Mutating a minibinder against a Mucilaginibacter response regulator

The target is a response regulator transcription factor from Mucilaginibacter, possibly a single domain of it.

Target sequence: MLMVDVVIADNQLLTREGISAVLAPFKDIHVLGYASTADRLDQMIRQSEPRVVIIDHDFDSDFGIEDIKNINARFNFTNVLVLSNNPNRGTIIELIEHGIKNHITKYCQKDELIEAVYATAKGLEYFCEDISKILFGDKQALLTADNMPPLSSRETEIIHLIAKGLTNKDIADKLYLSVHTIKTHRKNIIKKLGFTFKNAAELVMLVGYLNEFFI

Starting binder: SRRRRRSAADLFEDVLIVVVWAIQQIREFIRAARRNGSREIEREWRRRRRIIRRLLNEQLRRYLRALRAEQ

A model of the two together, with the target as the first chain:
């Protein structure tokens, strides 16, 4: 059984004790200790090489965005889970743009905290429901909006071939079309979203949001 | 093998394309359930959800693997 060693970076006693209490029943999770400053956190990570660091980031927190970015950049074995009170959308996006793909609020459900720790330990993305709502609004509105043009038969055919791993050239050869025609179809499919994505972080979050909807 | 068949940029688009399809599948189910909420529609939806989830995750994994390889 792979152990999940955790360090909690938070200077608030009740928050630290609350997290520890929620994690305590899980025999494969070990809370190694607490750090109240960025320097102490750095020292603890170097000494104990935890798999997960939970970093409290609030307006008045001792851990600013730069501290989180520095920890995430310097330690390859250690994955960062951000915990915050009431983050705005801009803060969440900035963290994602710097590689932070695990974020919960202090008001998340107990099950969400546990799931987040395991997902973070495995290098998987995790955003609790509160964070997802800030990024994407009401989940039902995304799925019930009636403004997306339908897919054509040809577009659906192309999508299934993409899902099988075929390249543009493979698809063009199979469908007896030019590569240019395939690229045009791909652009037309993407246009149906009605909005653009500029980076990997937004894409990871969208897929994570859709996956959470299907649980 | 088709050496370096796809760049990370192409795989990024692949994920978006599968997302469009997934959203269309979900919306088609919602419309069908509103017209006729039969037990058969619910069973088909459970089956369909597993397929959608698998394809989304597979495409995302392909993209992230390619992105990591470029780093």
């Amino acid at each position: 059984m792979l152990m999940v060693d955790v360090v909690i970076a938070d200077n608030q006693l009740l928050t630290r004790e609350g997290i520890s209490a929620v994690l305590a029943p899980f025999k494969d999770i070990h809370v190694l200790g607490y750090a109240s400053t960025a320097d102490r956190l750095d020292q603890m990570i170097r000494q104990s090489e935890p798999r997960v660091v939970i970093i409290d980031h609030d307006f008045d927190s001792d851990f600013g965005i730069e501290d989180i970015k520095n920890i995430n950049a310097r330690f390859n074995f250690t994955n960062v889970l951000v915990l915050s009170n009431n983050p705005n959308r801009g803060t969440i996006i900035e963290l994602i743009e710097h590689g932070i793909k695990n974020h919960i609020t202090k008001y998340c459900q107990k099950d969400e905290l546990i799931e987040a720790v395991y997902a973070t330990a495995k290098g998987l993305e995790y955003f609790c429901e509160d964070i997802s709502k800030i990024l994407f609004g009401d989940k039902q509105a995304l799925l019930t909006a009636d403004n997306m043009p339908p897919l054509s038969s040809r577009e659906t055919e192309i999508i299934h071939l993409i899902a099988k791993g075929l390249t543009n050239k493979d698809i063009a050869d199979k469908l007896y079309l030019s590569v240019h025609t395939i690229k045009t179809h791909r652009k037309n499919i993407i246009k149906k979203l009605g909005f653009t994505f500029k980076n990997a972080a937004e894409l990871v979050m969208l897929v994570g949001y859709l996956n959470e909807f299907f649980i | 093998s088709r050496r370096r068949r796809r760049s990370a940029a192409d795989l990024f688009e692949d994920v978006l394309i599968v997302v469009v399809w997934a959203i269309q599948q979900i919306r088609e189910f919602i419309r069908a359930a509103r017209r006729n909420g039969s037990r058969e529609i619910e069973r088909e939806w459970r089956r369909r959800r597993r397929i959608i989830r698998r394809l989304l995750n597979e495409q995302l994994r392909r993209y992230l693997r390619a992105l990591r390889a470029e780093q």

All structures and outcomes here are computed rather than measured, with each sequence change judged from a prediction of the interface.

Problem: What does R6Q+V19A do to the starting binder?

Solution: The modelled interface improves, and this variant becomes the running best. In the binder's opening loop, Q6 still rests against target T167 but lacks the arginine's hydrogen bond to the G165 backbone. In helix 1, A19 keeps target L206 and gives up L210, which binder I23 now reaches. Binder F12 and V20 also gain target K198 and L151, respectively. The smaller alanine may let the helix settle, but the two mutations' effects cannot be separated.

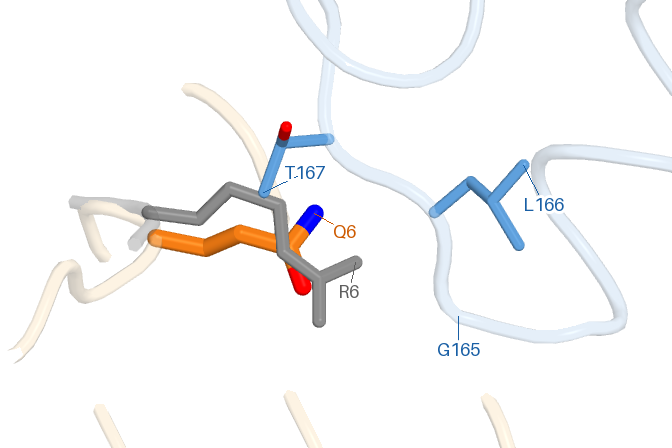
R6Q beside target G165, L166 and T167, with the old side chain gray, the new one orange and target residues blue. In every panel, a dashed line is a polar contact in that particular model; the text follows the consensus of the predictions, so the two can differ.

Problem: How does V15I+L56T, with a mutation in each helix, compare with the running best?

Solution: It is predicted to be severely damaging. I15 meets target L203 just as valine does. T56 keeps target V207 and hydrogen-bonds to N211 but loses L210, while binder W45 and R49 lose target F214. A short polar threonine may cover this greasy surface poorly, though the bulkier I15 could also be responsible.

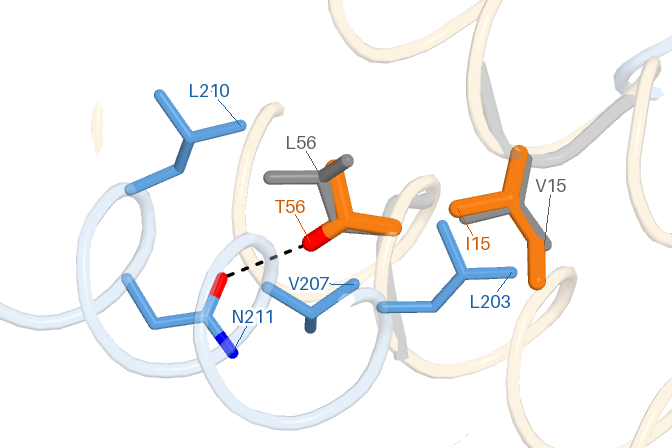
V15I+L56T near target L203, V207, L210 and N211, with the old binder overlaid on the new pose.

Problem: What follows from R49K in helix 2?

Solution: The mutation is predicted to be tolerated, with no gain, so R49 stays. The arginine hydrogen-bonds to the backbone of target F214, whereas lysine simply lies against that residue. This particular bond appears dispensable.

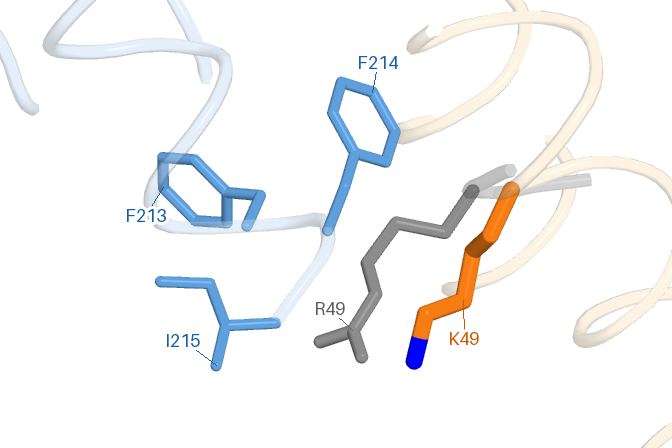
R49K with target F213, F214 and I215.

Problem: And if that mutation is paired with one in helix 1, as E13D+R49K?

Solution: The modelled interface is about as good as before, and the running best stands. The shorter D13 still touches target I190 but loses the salt bridge to R186. K49 lies against target F214 and hydrogen-bonds to the I215 backbone. Binder D14 also pairs with target R186, which may make the lost bridge easy to spare.

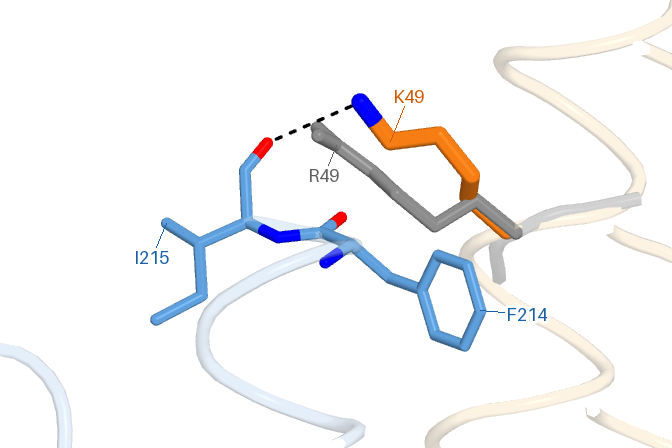
R49K beside target F214 and I215, with the old binder overlaid on the new pose.

Problem: How does R31Y, further along helix 1, fare?

Solution: This is predicted to be tolerated and is not carried forward. R31 forms a salt bridge with target D146, while the uncharged tyrosine finds no lasting partner. Exposed ion pairs compete with water, which may explain how little this one seems to matter.

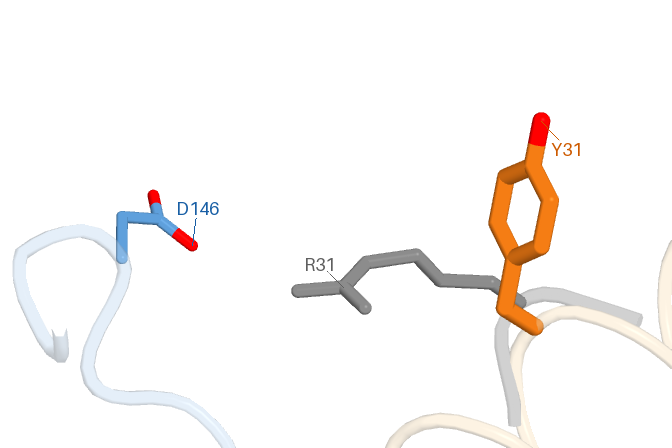
R31Y and target D146.

Problem: What about R27H, one helical turn earlier?

Solution: Little changes in the prediction, and R27 is kept. The arginine reaches into a target loop, hydrogen-bonding to the A145 backbone, pairing with D146 and touching M148. The shorter histidine only leans on D146. The polar links to this loop seem to contribute little.

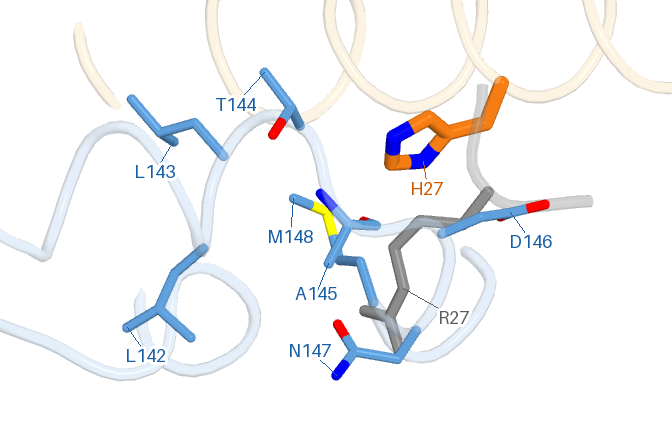
R27H alongside the target stretch from L142 to M148.

Problem: What is the effect of F12L in helix 1?

Solution: The modelled interface deteriorates drastically. F12 nestles among target F197, K198, N199 and L203, and with leucine the binder can no longer be placed reliably. Since leucine is also hydrophobic, the site probably needs the size and flat shape of the aromatic ring.

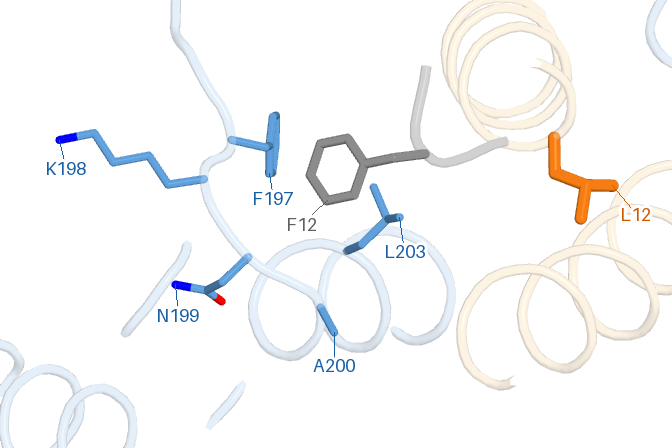
F12L near target F197 to A200 and L203, with the variant overlaid on the earlier pose.

Problem: How does helix 1 respond to D10E+A19L?

Solution: The pair is predicted to be heavily damaging. In the running best, the D10 backbone hydrogen-bonds to target R186 and A19 touches L206. The variant adopts a different pose, in which neither E10 nor L19 holds a stable contact. Leucine may be too large for position 19, but D10E could share the blame.

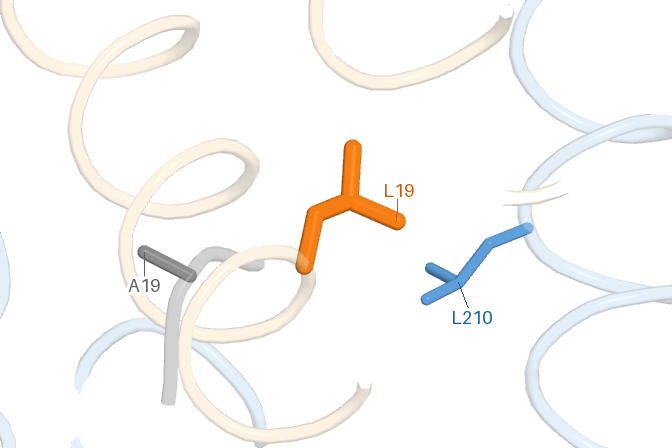
A19L near target L210, with the old binder overlaid on the new pose.

Problem: What happens with V18F, also in helix 1?

Solution: A steep deterioration is predicted. V18 only grazes target I159 and I162, yet phenylalanine leaves the binder without a dependable placement. A light contact need not mean spare room: the ring may crowd the target or disturb the binder's own helices.

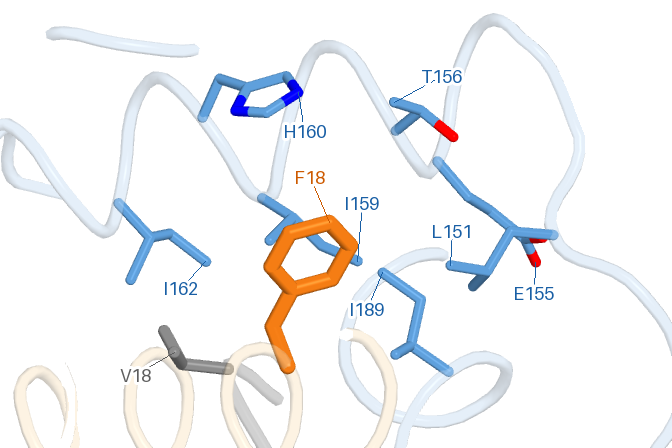
V18F among target residues including I159, H160 and I162, with the variant overlaid on the earlier pose.

Problem: What does R53Q+Y63K do in helix 2?

Solution: It is predicted to be highly damaging. In the running best, R53 rests against target N211, and Y63 covers A200 and L203. The variant yields no trustworthy arrangement of the complex. Putting a charged lysine on that nonpolar patch is a plausible cause, although neither mutation is tested alone.

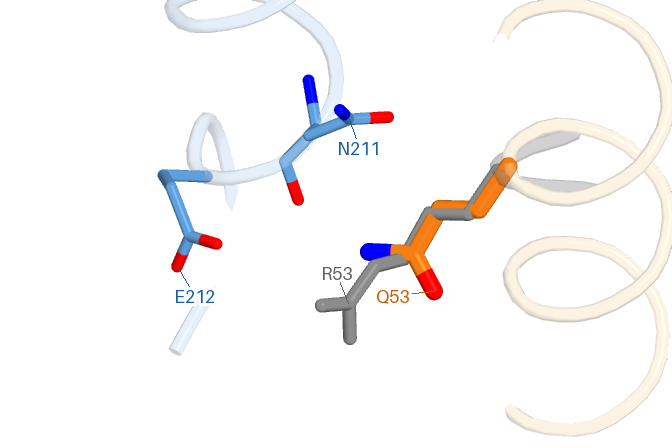
R53Q near target N211 and E212, with the variant overlaid on the earlier pose.

Problem: What comes of R4K in the binder's opening loop?

Solution: The swap is predicted to be tolerated, leaving the running best in place. R4 just brushes target K169, and K4 just brushes T167. Keeping the charge at such a peripheral position plausibly changes little.

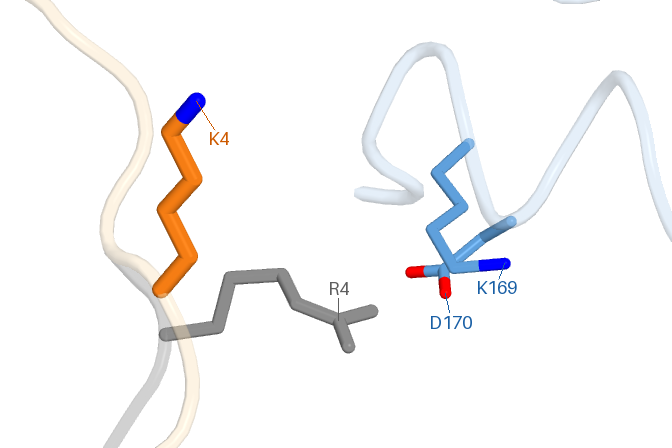
R4K with target K169 and D170.

Problem: How does R53A in helix 2 fare?

Solution: It is predicted to be advantageous and joins R6Q+V19A in the running best. The arginine lies against target N211, whereas alanine contacts F214. Binder R49 and Q59 lose their hydrogen bonds to the target backbone, apparently at an acceptable cost. A small, helix-favoring side chain may fit more comfortably beside the F214 ring.

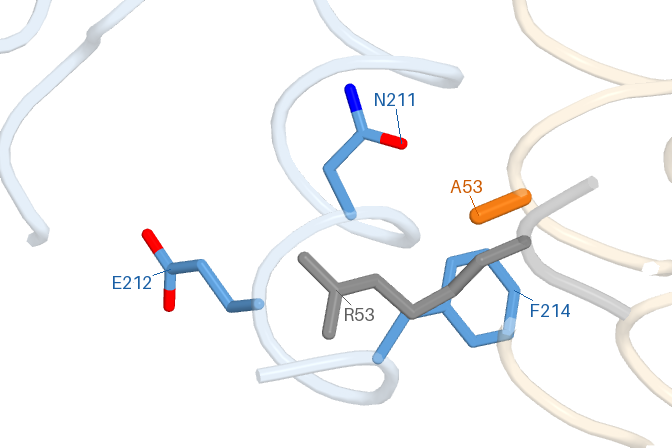
R53A with target N211, E212 and F214.

Problem: What if this position then takes A53K?

Solution: The modelled interface deteriorates, so alanine stays. K53 keeps target F214 and adds N211, while binder W21 loses target H160. Both lysine and arginine reach N211 and fare worse than alanine, suggesting that a long, positive side chain suits this spot less well.

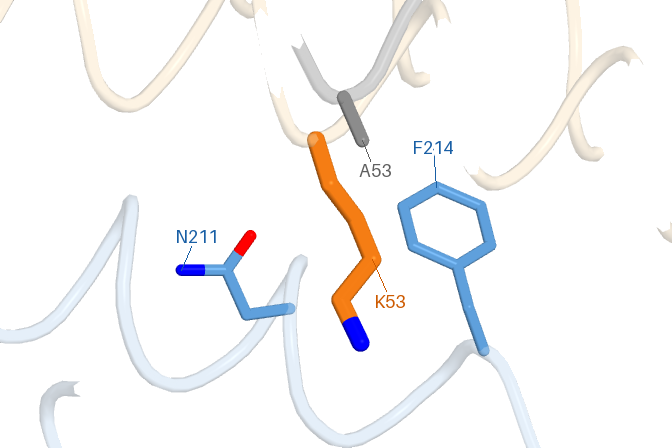
A53K with target N211 and F214.

Problem: What is the result of N57K, a turn further along helix 2?

Solution: The prediction marks it as damaging. N57 hydrogen-bonds to target N211, but lysine loses that bond and only skims K122, G123 and L124. Neighboring binder L56 also trades target V207 for F214. The compact amide seems better matched to N211 in length and chemistry.

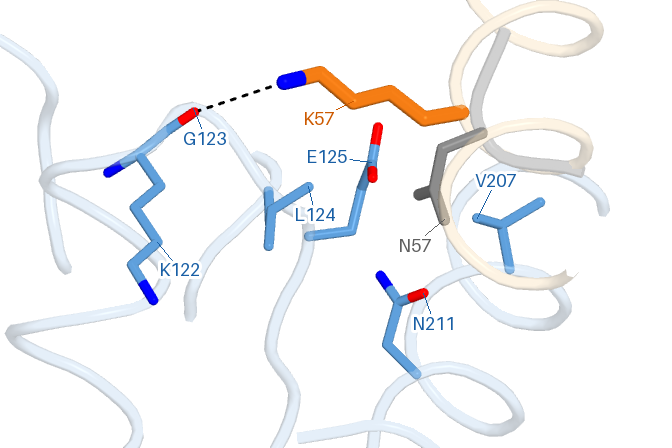
N57K with target K122 to E125, V207 and N211.

Problem: With A53 in place, what does the reversion Q6R+A19V do?

Solution: The modelled interface deteriorates, and Q6 and A19 are retained. R6 touches target T167 but brings its positive charge near R186. V19 presses on target L206 and L210, which A19 now only grazes, while binder F12 loses target K198. Repulsion, extra bulk or both could explain the result, which agrees with the first variant.

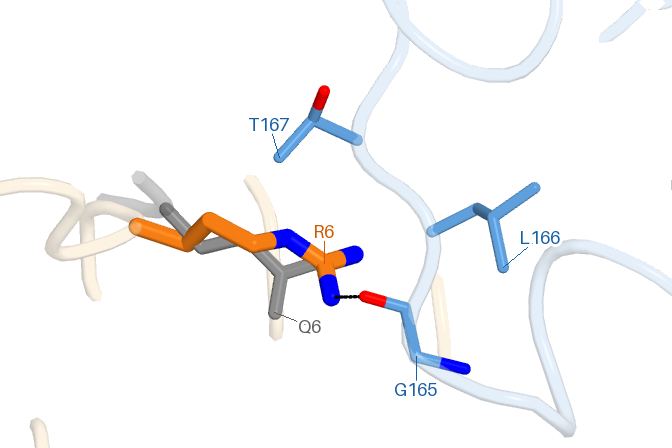
Q6R beside target G165, L166 and T167.

Problem: How does F12V+V18I in helix 1 compare?

Solution: Serious damage is predicted. V12 keeps only target L203, giving up F197, K198 and N199. I18 contacts target A163, and binder V15 and R62 lose target L203 and A163, respectively. Removing the ring is a likely cause given F12L, though the larger residue at 18 may contribute.

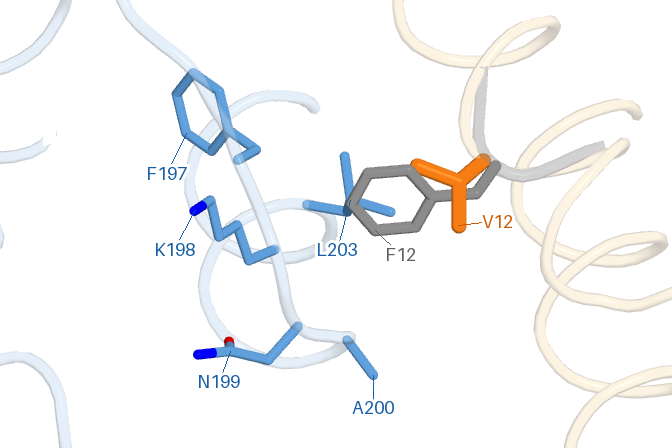
F12V with target F197 to A200 and L203.

Problem: What does F12M+L67E do across the two helices?

Solution: This combination is predicted to be damaging and is set aside. M12 retains only target L203 from the phenylalanine's site, and binder R62 loses its hydrogen bond to the target A163 backbone. E67, like leucine, hardly reaches target A200. A flexible methionine appears not to replace the ring, although the new charge at 67 may also matter.

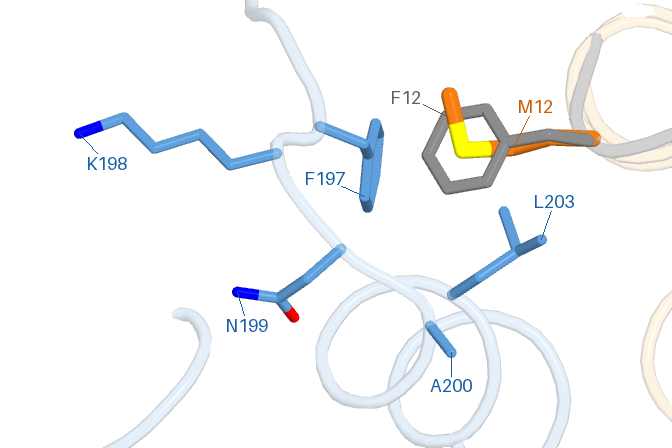
F12M with target F197 to A200 and L203.

The best design overall carries R6Q+V19A+R53A. Its modelled interface is much better than the starting one and is predicted with confidence.

Final binder: SRRRRQSAADLFEDVLIVAVWAIQQIREFIRAARRNGSREIEREWRRRRRIIARLLNEQLRRYLRALRAEQ

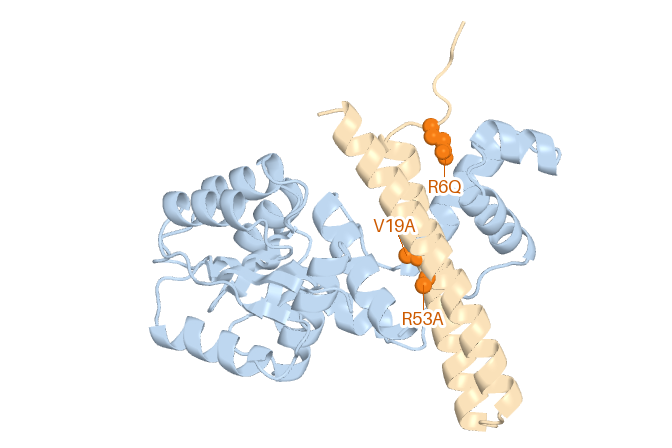
The final complex, with the target pale blue, the binder pale orange and side chains that differ from the start as orange spheres.

For this target, the predictions favor a largely hydrophobic interface spread over both binder helices. In helix 1, the clearest need is the F12 ring beside target F197 and L203. Binder L16, I17, V20 and W21, none of them varied here, extend the nonpolar face over target L151, I159, I189, I190 and L193. In helix 2, binder L56, L60 and Y63 cover target A200, L203, V204, V207 and L210, and N57 supplies an amide for target N211.

Small side chains are favored at binder positions 18 and 53, as is alanine at 19 together with glutamine at 6. Positions 4, 13, 27, 31 and 49 accept the substitutions tried, even where a salt bridge is lost. The predictions argue against an aliphatic residue at 12, a large ring at 18 and lysine at 53 or 57. Less certainly, because the mutations come in pairs, they also discourage added bulk at 19, threonine at 56 and lysine at 63.